The target is an addiction module component from Actinocorallia.

Target sequence: MYVIRLANGRLRVPYSELTENEEIVQAYREIGPEDEEYSSLMAEAVSEEELVRIKDRWRRDDAALRASFEAWKASSQED

Starting nanobody, numbered sequentially along the chain: DVQLVESGGGLVQPGGSLRLSCAASESILSIGGMAWYRQGPGEQRELVAVIEFFGLKDYADSVKGRFTISRDNAKNMVYLLMSNLRPEDTAVYYCNRNDDTPWGQGTQVTVSS

Co-folded model of the target and the binder:
């Protein structure tokens, strides 16, 4: 998941937590220039507009993965 | 530039469990879906499980109900939780995106009493 640069200059940073049931919960925190890690995370951040294009690529990748999986299942059944 | 690294394999008895991990050296896992494959001795590589970025999961019939694929996007990790392992699950396991991404070295899973 990407670090997102917001219009106000703050960053939305992904993190995860383990629940008491050992489940992974995906979440976000927001940081600004007052945080020590801001400069380094800004260097890898993407804009909200870039994120739209990235999500479109992910949708295409998902479709290709599904098609590959279905083709594999059909091939395996011939034996 | 981008490499996938599999880990978590080992020797386990039938009925045991293992969790495999797939890590990327860069943000490849954060940009899309992932699949797990396996190759047993003298066999062709077969697709085991897929996870889409937007949530759908699917499994080969041979592992359905025993294996669970999951992802941790914050850590750029994809996992394969294998339960109720059988000797026929013995193989080298690989993760890949089924594109031009190079195959990693895999991680050996051996199920033997």
């Amino acid at each position: 998941m990407y670090v997102i640069r917001l219009a106000n200059g703050r960053l939305r940073v992904p993190y995860s937590e383990l629940t008491e049931n050992e489940e992974i919960v995906q979440a976000y925190r927001e940081i600004g220039p007052e945080d020590e890690e801001y400069s380094s995370l800004m260097a890898e951040a993407v804009s909200e507009e870039e994120l739209v294009r990235i999500k479109d690529r992910w949708r295409r990748d998902d479709a290709a993965l599904r098609a590959s999986f279905e083709a594999w299942k059909a091939s395996s059944q011939e034996d | 530039d981008v490499q996938l690294v599999e880990s978590g394999g080992g020797l386990v008895q039938p009925g045991g469990s293992l969790r495999l991990s797939c890590a990327a050296s860069e943000s490849i896992l954060s940009i899309g879906g992932m699949a797990w494959y396996r190759q047993g001795p003298g066999e062709q590589r077969e697709l085991v499980a897929v996870i889409e970025f937007f949530g759908l999961k699917d499994y080969a019939d041979s592992v359905k109900g025993r294996f669970t694929i999951s992802r941790d996007n914050a850590k750029n990790m994809v996992y394969l939780l294998m339960s109720n392992l059988r000797p026929e699950d013995t193989a080298v396991y690989y993760c890949n995106r089924n594109d031009d991404t190079p195959w990693g070295q895999g991680t050996q899973v051996t199920v033997s009493s």

All structures and binding effects described here are predicted by computation, and none was measured in a laboratory.

## Variant 1: S27N/E52G/F54Y

The triple mutation S27N/E52G/F54Y is predicted to weaken binding relative to the starting design, which remains the reference. In the binder's CDR2, E52 forms a salt bridge with target R66 despite lying near the like-charged target D62, and F54 rests against target K55, W58 and R59. S27, in CDR1, has no steady contact. Glycine removes the bridging side chain and tyrosine adds a hydroxyl to a contacting ring. Either could matter, but the variant cannot be placed reliably on the target.

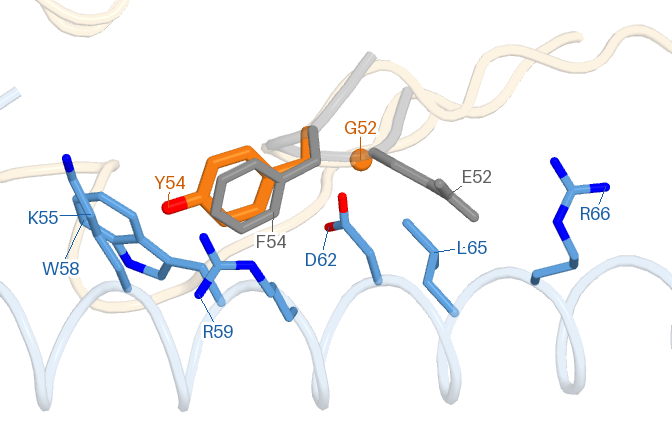
F54Y and E52G near target K55, W58, R59, D62 and R66, with old side chains gray, new ones orange and target residues blue. Each close-up shows one of several predicted models, with close polar atoms joined by dashes; the description keeps to bonds found in a majority of the models.

## Variant 2: G32L/L56F/R97L

With G32L/L56F/R97L, predicted affinity is lower, and the mutations are dropped. All three original residues make only light contact: binder G32 with target W58 and D61, L56 with target R66, and R97 with target D61 and L65. Adding hydrophobic bulk and removing a positive charge near the acidic D61 may be unfavorable, though there is no dependable pose to confirm this.

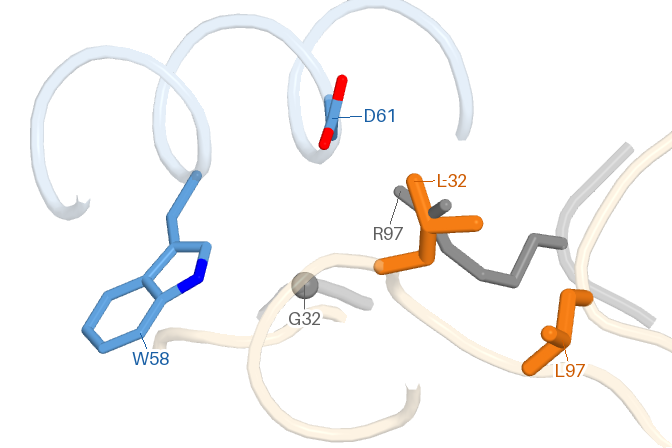
G32L and R97L beside target W58 and D61.

## Variant 3: E26M/L29F

E26M/L29F is predicted to boost binding, and this variant becomes the reference. Neither CDR1 position touches the target steadily, before or after mutation. The visible gain is next door, where binder S30 now lies against target Y2. The mutations may shift the loop, but their own contacts do not explain the result.

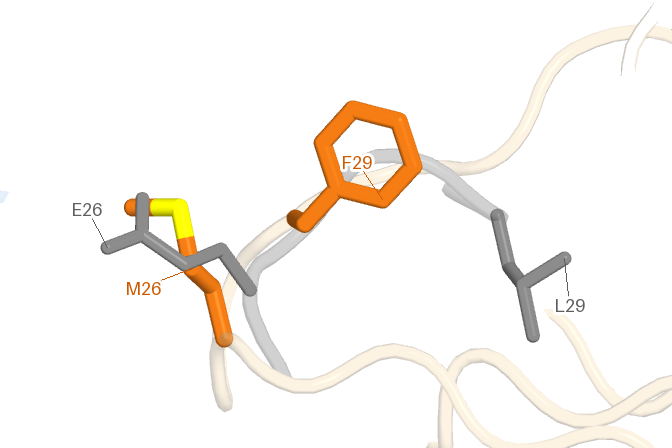
L29F and E26M, with the old binder laid onto the new pose and no target residue close enough to draw.

## Variant 4: I28V/G33W/D58V

I28V/G33W/D58V is predicted to diminish binding sharply and is not kept. In the reference, binder D58 lies against target F69 and pairs with target K73, although the acidic target E70 is close. Binder G33 grazes target D62 and L65, and I28 grazes target Y2 and E44. No reliable pose emerges. A plausible cause is that tryptophan needs far more room beside the target helix than glycine does, but the valines may contribute too.

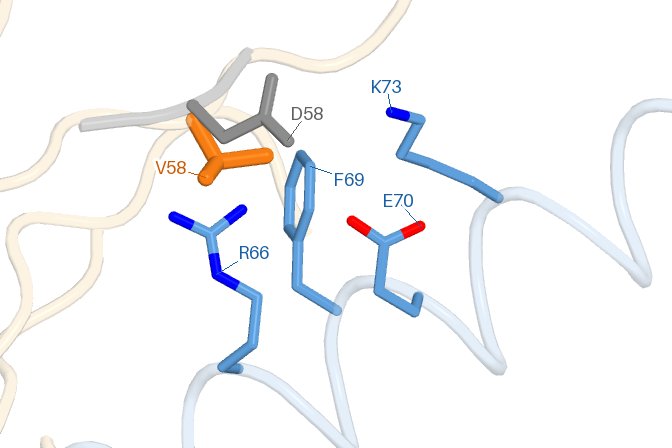
D58V near target R66, F69, E70 and K73, with the variant laid onto the earlier design's pose.

## Variant 5: F54V/N98D

Predicted affinity is much lower for F54V/N98D, so the reference stands. The ring of binder F54 spans target K55, W58 and R59, while N98 in CDR3 only brushes target A64 and S68. The new placement is uncertain. A short, branched valine probably cannot replace the ring, though the added charge at 98 may also have a cost.

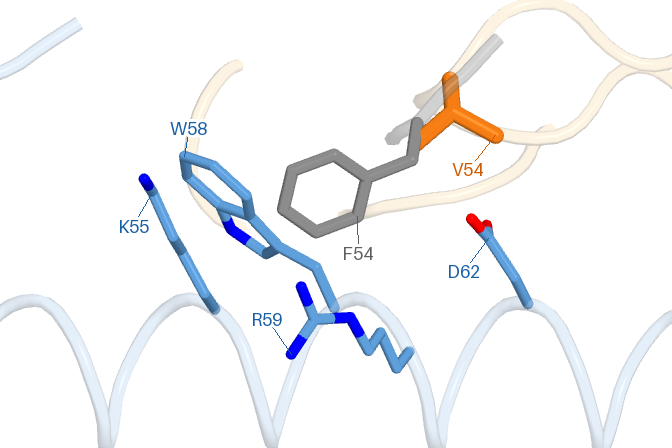
F54V with target K55, W58, R59 and D62.

## Variant 6: F53K

The single mutation F53K is predicted to be very harmful and is discarded. Binder F53 leans on target W58, and its backbone donates a hydrogen bond to target D62. With lysine, the complex has no trustworthy pose. The likely lesson is that this site prefers a nonpolar side chain, since partly burying a charge means stripping water from it.

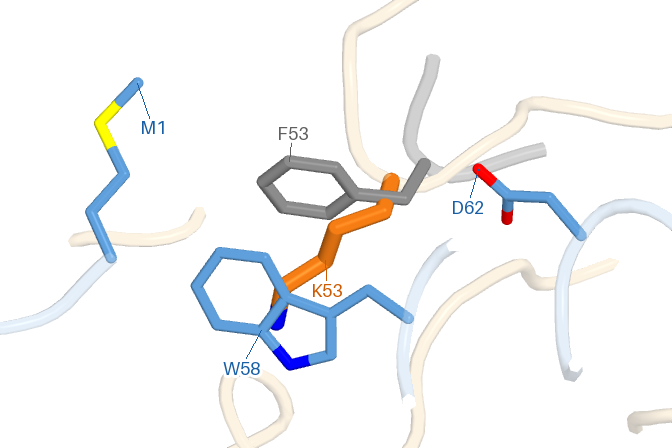
F53K with target M1, W58 and D62.

## Variant 7: E52F

E52F is predicted to weaken binding greatly, and the reference keeps its glutamate. The new ring contacts target D62, L65 and R66 and relieves the repulsion with D62, but the salt bridge to R66 disappears. Elsewhere, binder N73 gains contact with target M1, and binder A60 loses target W72. A wholly nonpolar ring may be a poor match between two charged residues, even when it fits the space.

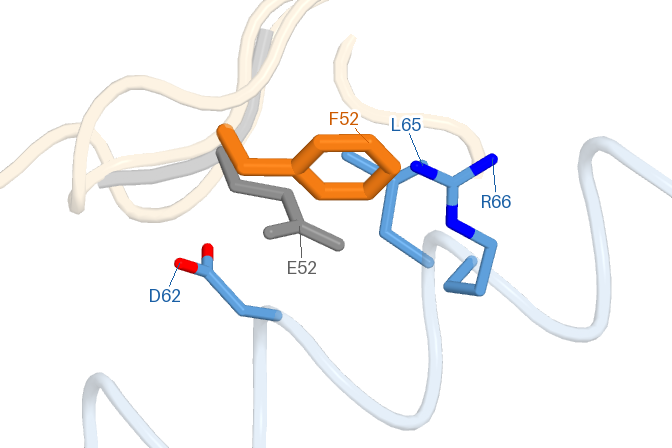
E52F among target D62, L65 and R66.

## Variant 8: I28F/S30W/F54Q

For I28F/S30W/F54Q, predicted affinity is far lower, and nothing is carried forward. The larger CDR1 residues do find partners: F28 meets target E44, and W30 meets target Y2, V46 and I54, where serine met Y2 and W58. Binder N98 also settles against target A64 and L65. However, Q54 gives up the phenylalanine's contacts with target K55, W58 and R59 and its backbone hydrogen bond, retaining only a light touch on target D62. The new contacts apparently cannot compensate for the losses around W58.

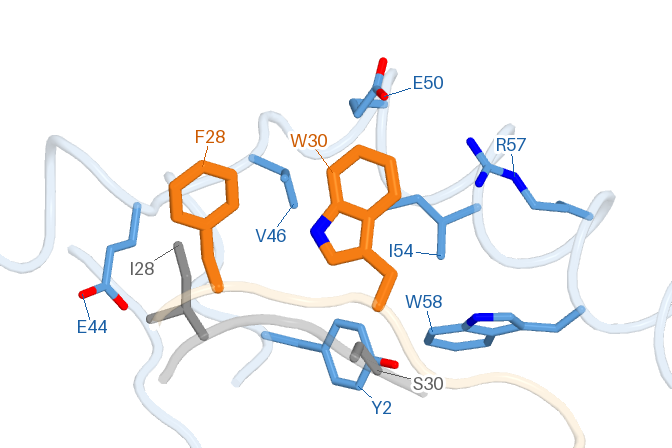
S30W and I28F near target Y2, E44, V46, I54 and W58.

## Variant 9: F53Y/L56V/N98A

F53Y/L56V/N98A is predicted to diminish binding, leaving the reference unchanged. Binder Y53 preserves both the contact with target W58 and the backbone hydrogen bond to target D62. V56 skims target R66 as leucine did, and position 98 shifts its light contact from target A64 and S68 to L65. Binder N73 gains target M1. These small differences do not account for the decline.

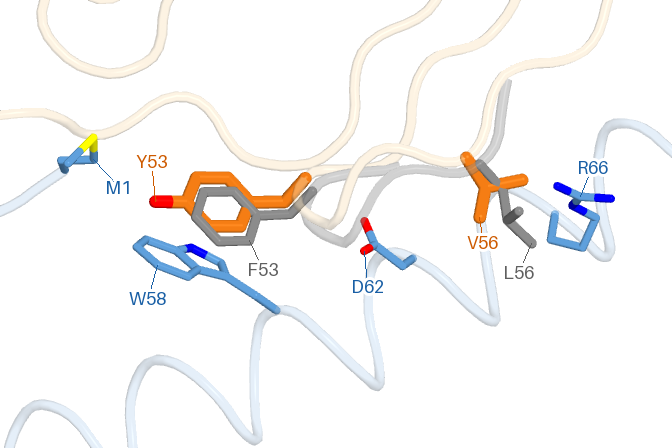
F53Y and L56V with target M1, W58, D62 and R66.

## Variant 10: F29S/F54L/K57T

The combination F29S/F54L/K57T is predicted to be strongly harmful and is set aside. Of these binder residues, only F54 has steady target contacts in the reference, which makes it the first suspect. Leucine is hydrophobic but offers no flat aromatic face to target W58. With no reliable pose, an indirect effect of the other two mutations remains possible.

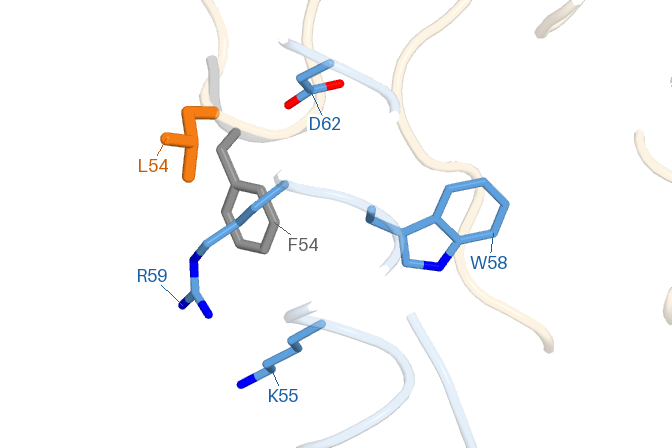
F54L beside target K55, W58, R59 and D62.

## Variant 11: F54M

On its own, F54M is predicted to weaken binding severely, so phenylalanine stays. This variant isolates position 54, and even a large, flexible, nonpolar replacement leaves the binder without a well-defined pose. Hydrophobicity alone therefore seems insufficient. The surface formed by target W58 and the aliphatic stems of K55 and R59 appears to suit the shape of a phenyl ring.

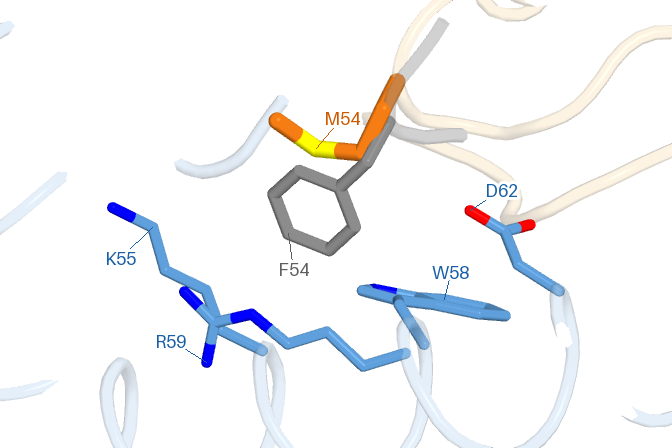
F54M next to target K55, W58, R59 and D62.

## Variant 12: S30D/I51F/K57V

Predicted affinity is much lower with S30D/I51F/K57V, which is not adopted. In the reference, binder S30 sits against target Y2 and W58, I51 just reaches target L65, and K57 has no lasting contact. A carboxylate beside two aromatic rings could be costly, and extra bulk at 51 could distort CDR2. The variant's placement is too uncertain to distinguish these explanations.

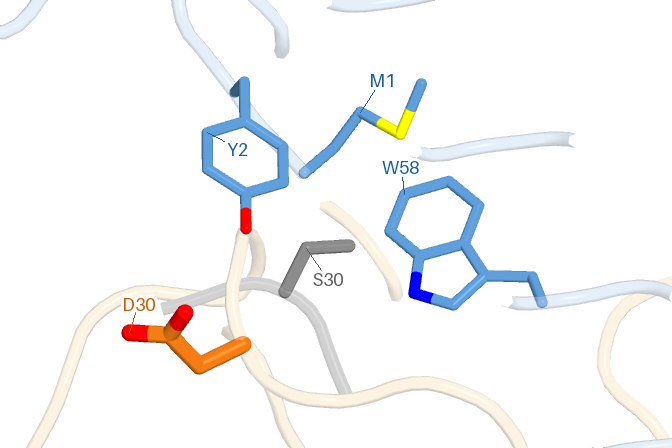
S30D near target M1, Y2 and W58, with the variant laid onto the earlier design's pose.

## Variant 13: G33P

G33P is predicted to be harmful, and glycine is retained. Where glycine only grazes target D62 and L65, proline presses against D61, D62 and L65, and binder N98 gains contact with target L65 as well. The added contacts do not explain the loss. Proline restricts the backbone and lacks an amide hydrogen, and this site may simply favor having no side chain.

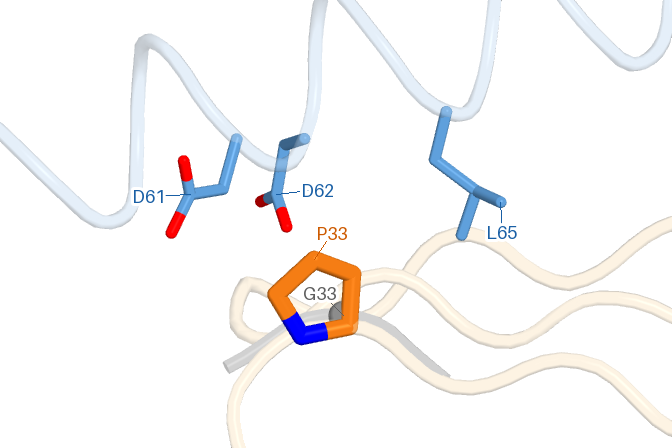
G33P beside target D61, D62 and L65.

## Variant 14: F53M

F53M is predicted to strengthen binding and joins E26M/L29F in the reference. Like phenylalanine, methionine lies against target W58 and keeps the backbone hydrogen bond to target D62. Since the partners are the same, the gain may come from a flexible nonpolar chain fitting the tryptophan more comfortably. Note that the same substitution has opposite predicted effects at the neighboring binder positions 53 and 54.

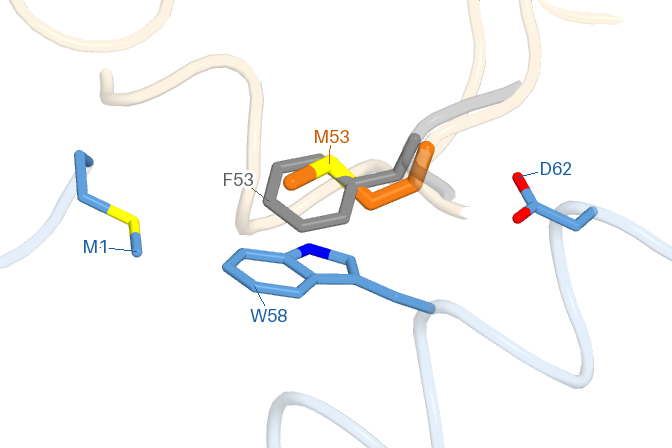
F53M with target M1, W58 and D62.

## Variant 15: G33M/D58H/Y59F

G33M/D58H/Y59F is predicted to diminish binding greatly and is left behind. Methionine adds bulk where binder G33 approaches target D62 and L65. Histidine removes the negative charge that pairs with target K73, and binder Y59, in faint contact with target F69, loses its hydroxyl. No dependable pose results. Crowding at 33 would agree with variants 4 and 13, but it is not isolated here.

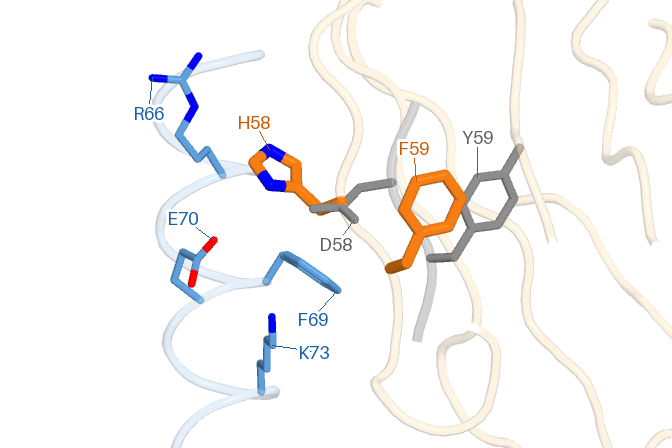
D58H and Y59F near target R66, F69, E70 and K73.

## Variant 16: S30N

S30N is predicted to be harmless but to bring no clear gain, so the reference keeps serine. In this reference, binder S30 only brushes target Y2, R57 and W58. Asparagine makes fuller contact with target M1, Y2 and W58 and hydrogen-bonds to the M1 backbone. Meanwhile, binder A60 loses contact with target W72, so gains and losses may cancel.

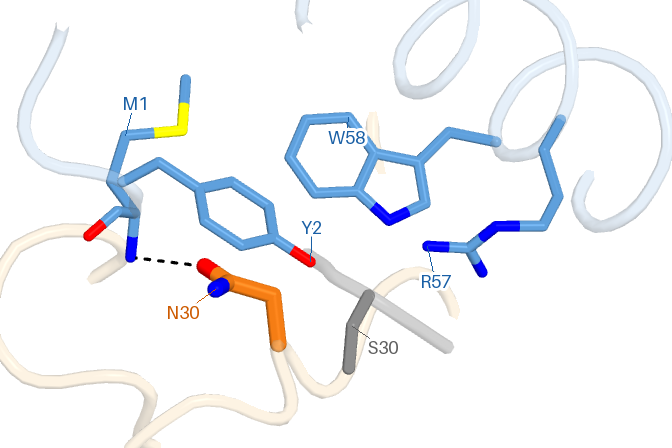
S30N among target M1, Y2, R57 and W58.

## Variant 17: D58N

Predicted affinity is essentially unchanged by D58N, and aspartate stays. Asparagine preserves the contact with target F69 while giving up both the salt bridge to target K73 and the repulsion from target E70. Those two effects may offset each other. This suggests that loss of the charge at binder position 58 does not by itself explain variants 4 and 15.

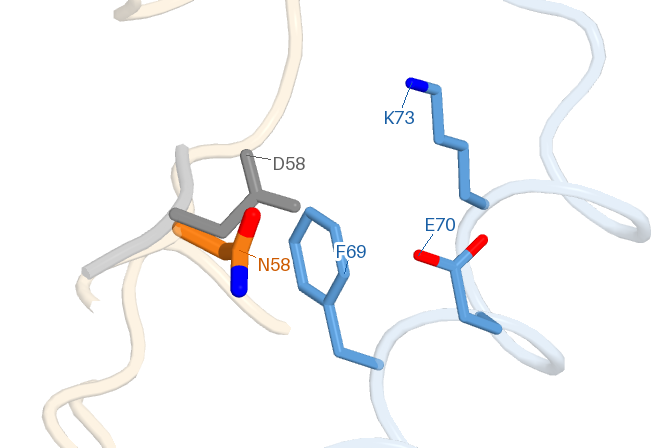
D58N beside target F69, E70 and K73.

## Variant 18: I31Q/E52Y/T101H

I31Q/E52Y/T101H is predicted to boost binding, and all three mutations enter the reference. Binder Y52 lies along target D62, L65 and R66, without the glutamate's repulsion or its salt bridge. Q31 lightly touches target R57 and D61 in addition to W58, while position 101 still has no steady contact.

The wider interface also adjusts. Binder M26 now meets target M1 and Y2, and S30 gains a backbone hydrogen bond with target W58. Binder D58 loses its salt bridge to target K73, and binder D72 and A74 lose hydrogen bonds to target Q26.

Compare E52F, which reaches the same three target residues yet is predicted to be very harmful. Tyrosine's hydroxyl may suit the charged surroundings better, but the reference differs and two other mutations accompany it, so Y52 cannot take the credit alone.

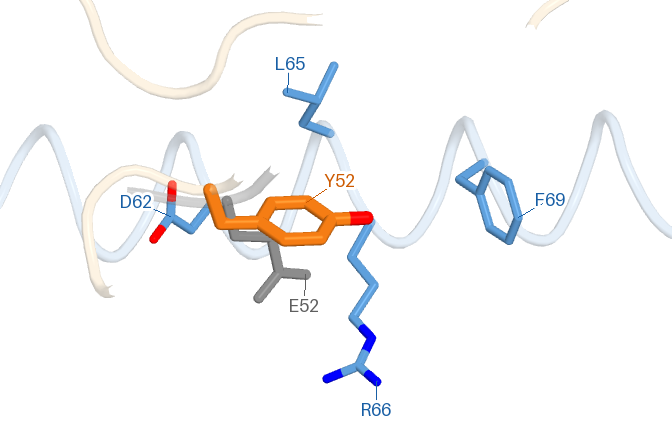
E52Y with target D62, L65, R66 and F69.

## Variant 19: M26K/Y52L/F54G

M26K/Y52L/F54G is predicted to weaken binding and is not retained. Binder K26 trades contact with target M1 and Y2 for a salt bridge to target E44, L52 keeps the tyrosine's partners, and D58 regains its bridge to target K73. G54 holds the backbone hydrogen bond to target D62 but loses target K55, W58 and R59. The missing ring is a likely cost. The decline is smaller than for F54M, perhaps because the new salt bridges compensate in part.

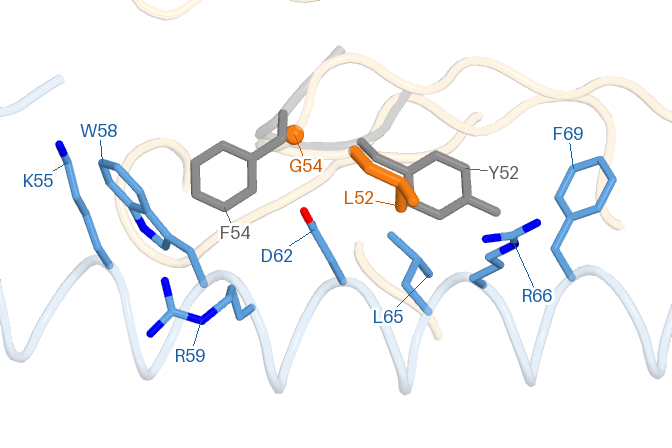
Y52L and F54G near target K55, W58, R59, D62, L65 and R66.

## The resulting design

The best design is variant 18, which carries E26M/L29F/I31Q/E52Y/F53M/T101H. Its predicted affinity is much higher than that of the starting nanobody, although confidence in the modelled interface is only moderate.

Final sequence: DVQLVESGGGLVQPGGSLRLSCAASMSIFSQGGMAWYRQGPGEQRELVAVIYMFGLKDYADSVKGRFTISRDNAKNMVYLLMSNLRPEDTAVYYCNRNDDHPWGQGTQVTVSS

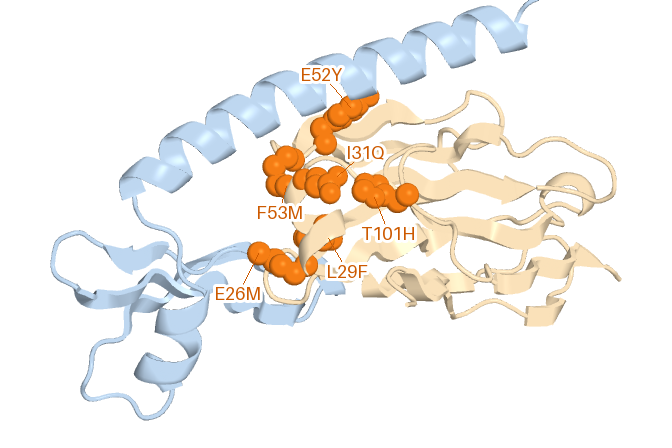
The whole final complex, with the target pale blue, the binder pale orange and side chains that differ from the start as orange spheres.

## What this target wants

The predictions favor a binder whose CDR2 fits the target helix around W58 and D62. Binder position 54 does best with phenylalanine: every variant that replaces it has lower predicted affinity, including the one with methionine alone. Position 53 favors a nonpolar side chain, with methionine ahead of phenylalanine and lysine far behind. The backbones of both positions hydrogen-bond to target D62. At 52, the favored designs carry glutamate or tyrosine, which suggests that a polar group is useful between target D62 and R66.

In CDR1, the predictions favor glycine at 33, whose backbone bonds to target D61 in the final design, and a small, neutral, polar residue such as serine or asparagine at 30. The nonpolar M26 and F29 end up against the target's N-terminus, although their benefit is seen only as a pair.

The framework supplies much of the remaining modelled interface. Binder L47, V50 and A60 offer nonpolar surface to target L65, F69 and W72, while R71 to A74, N76 and Y79 meet target M1 and the strand residues P14 to S16, I24 and Q26. These positions are never mutated, so their preferences are untested. Binder R97 in CDR3 pairs with target D61, and binder position 58 accepts either aspartate or asparagine against target F69.

The predictions argue against losing the binder's ring at 54, placing lysine at 53 or phenylalanine at 52, and putting proline or probably any bulky residue at 33. Extra contacts elsewhere do not make up for losing the fit around target W58 in any of these variants.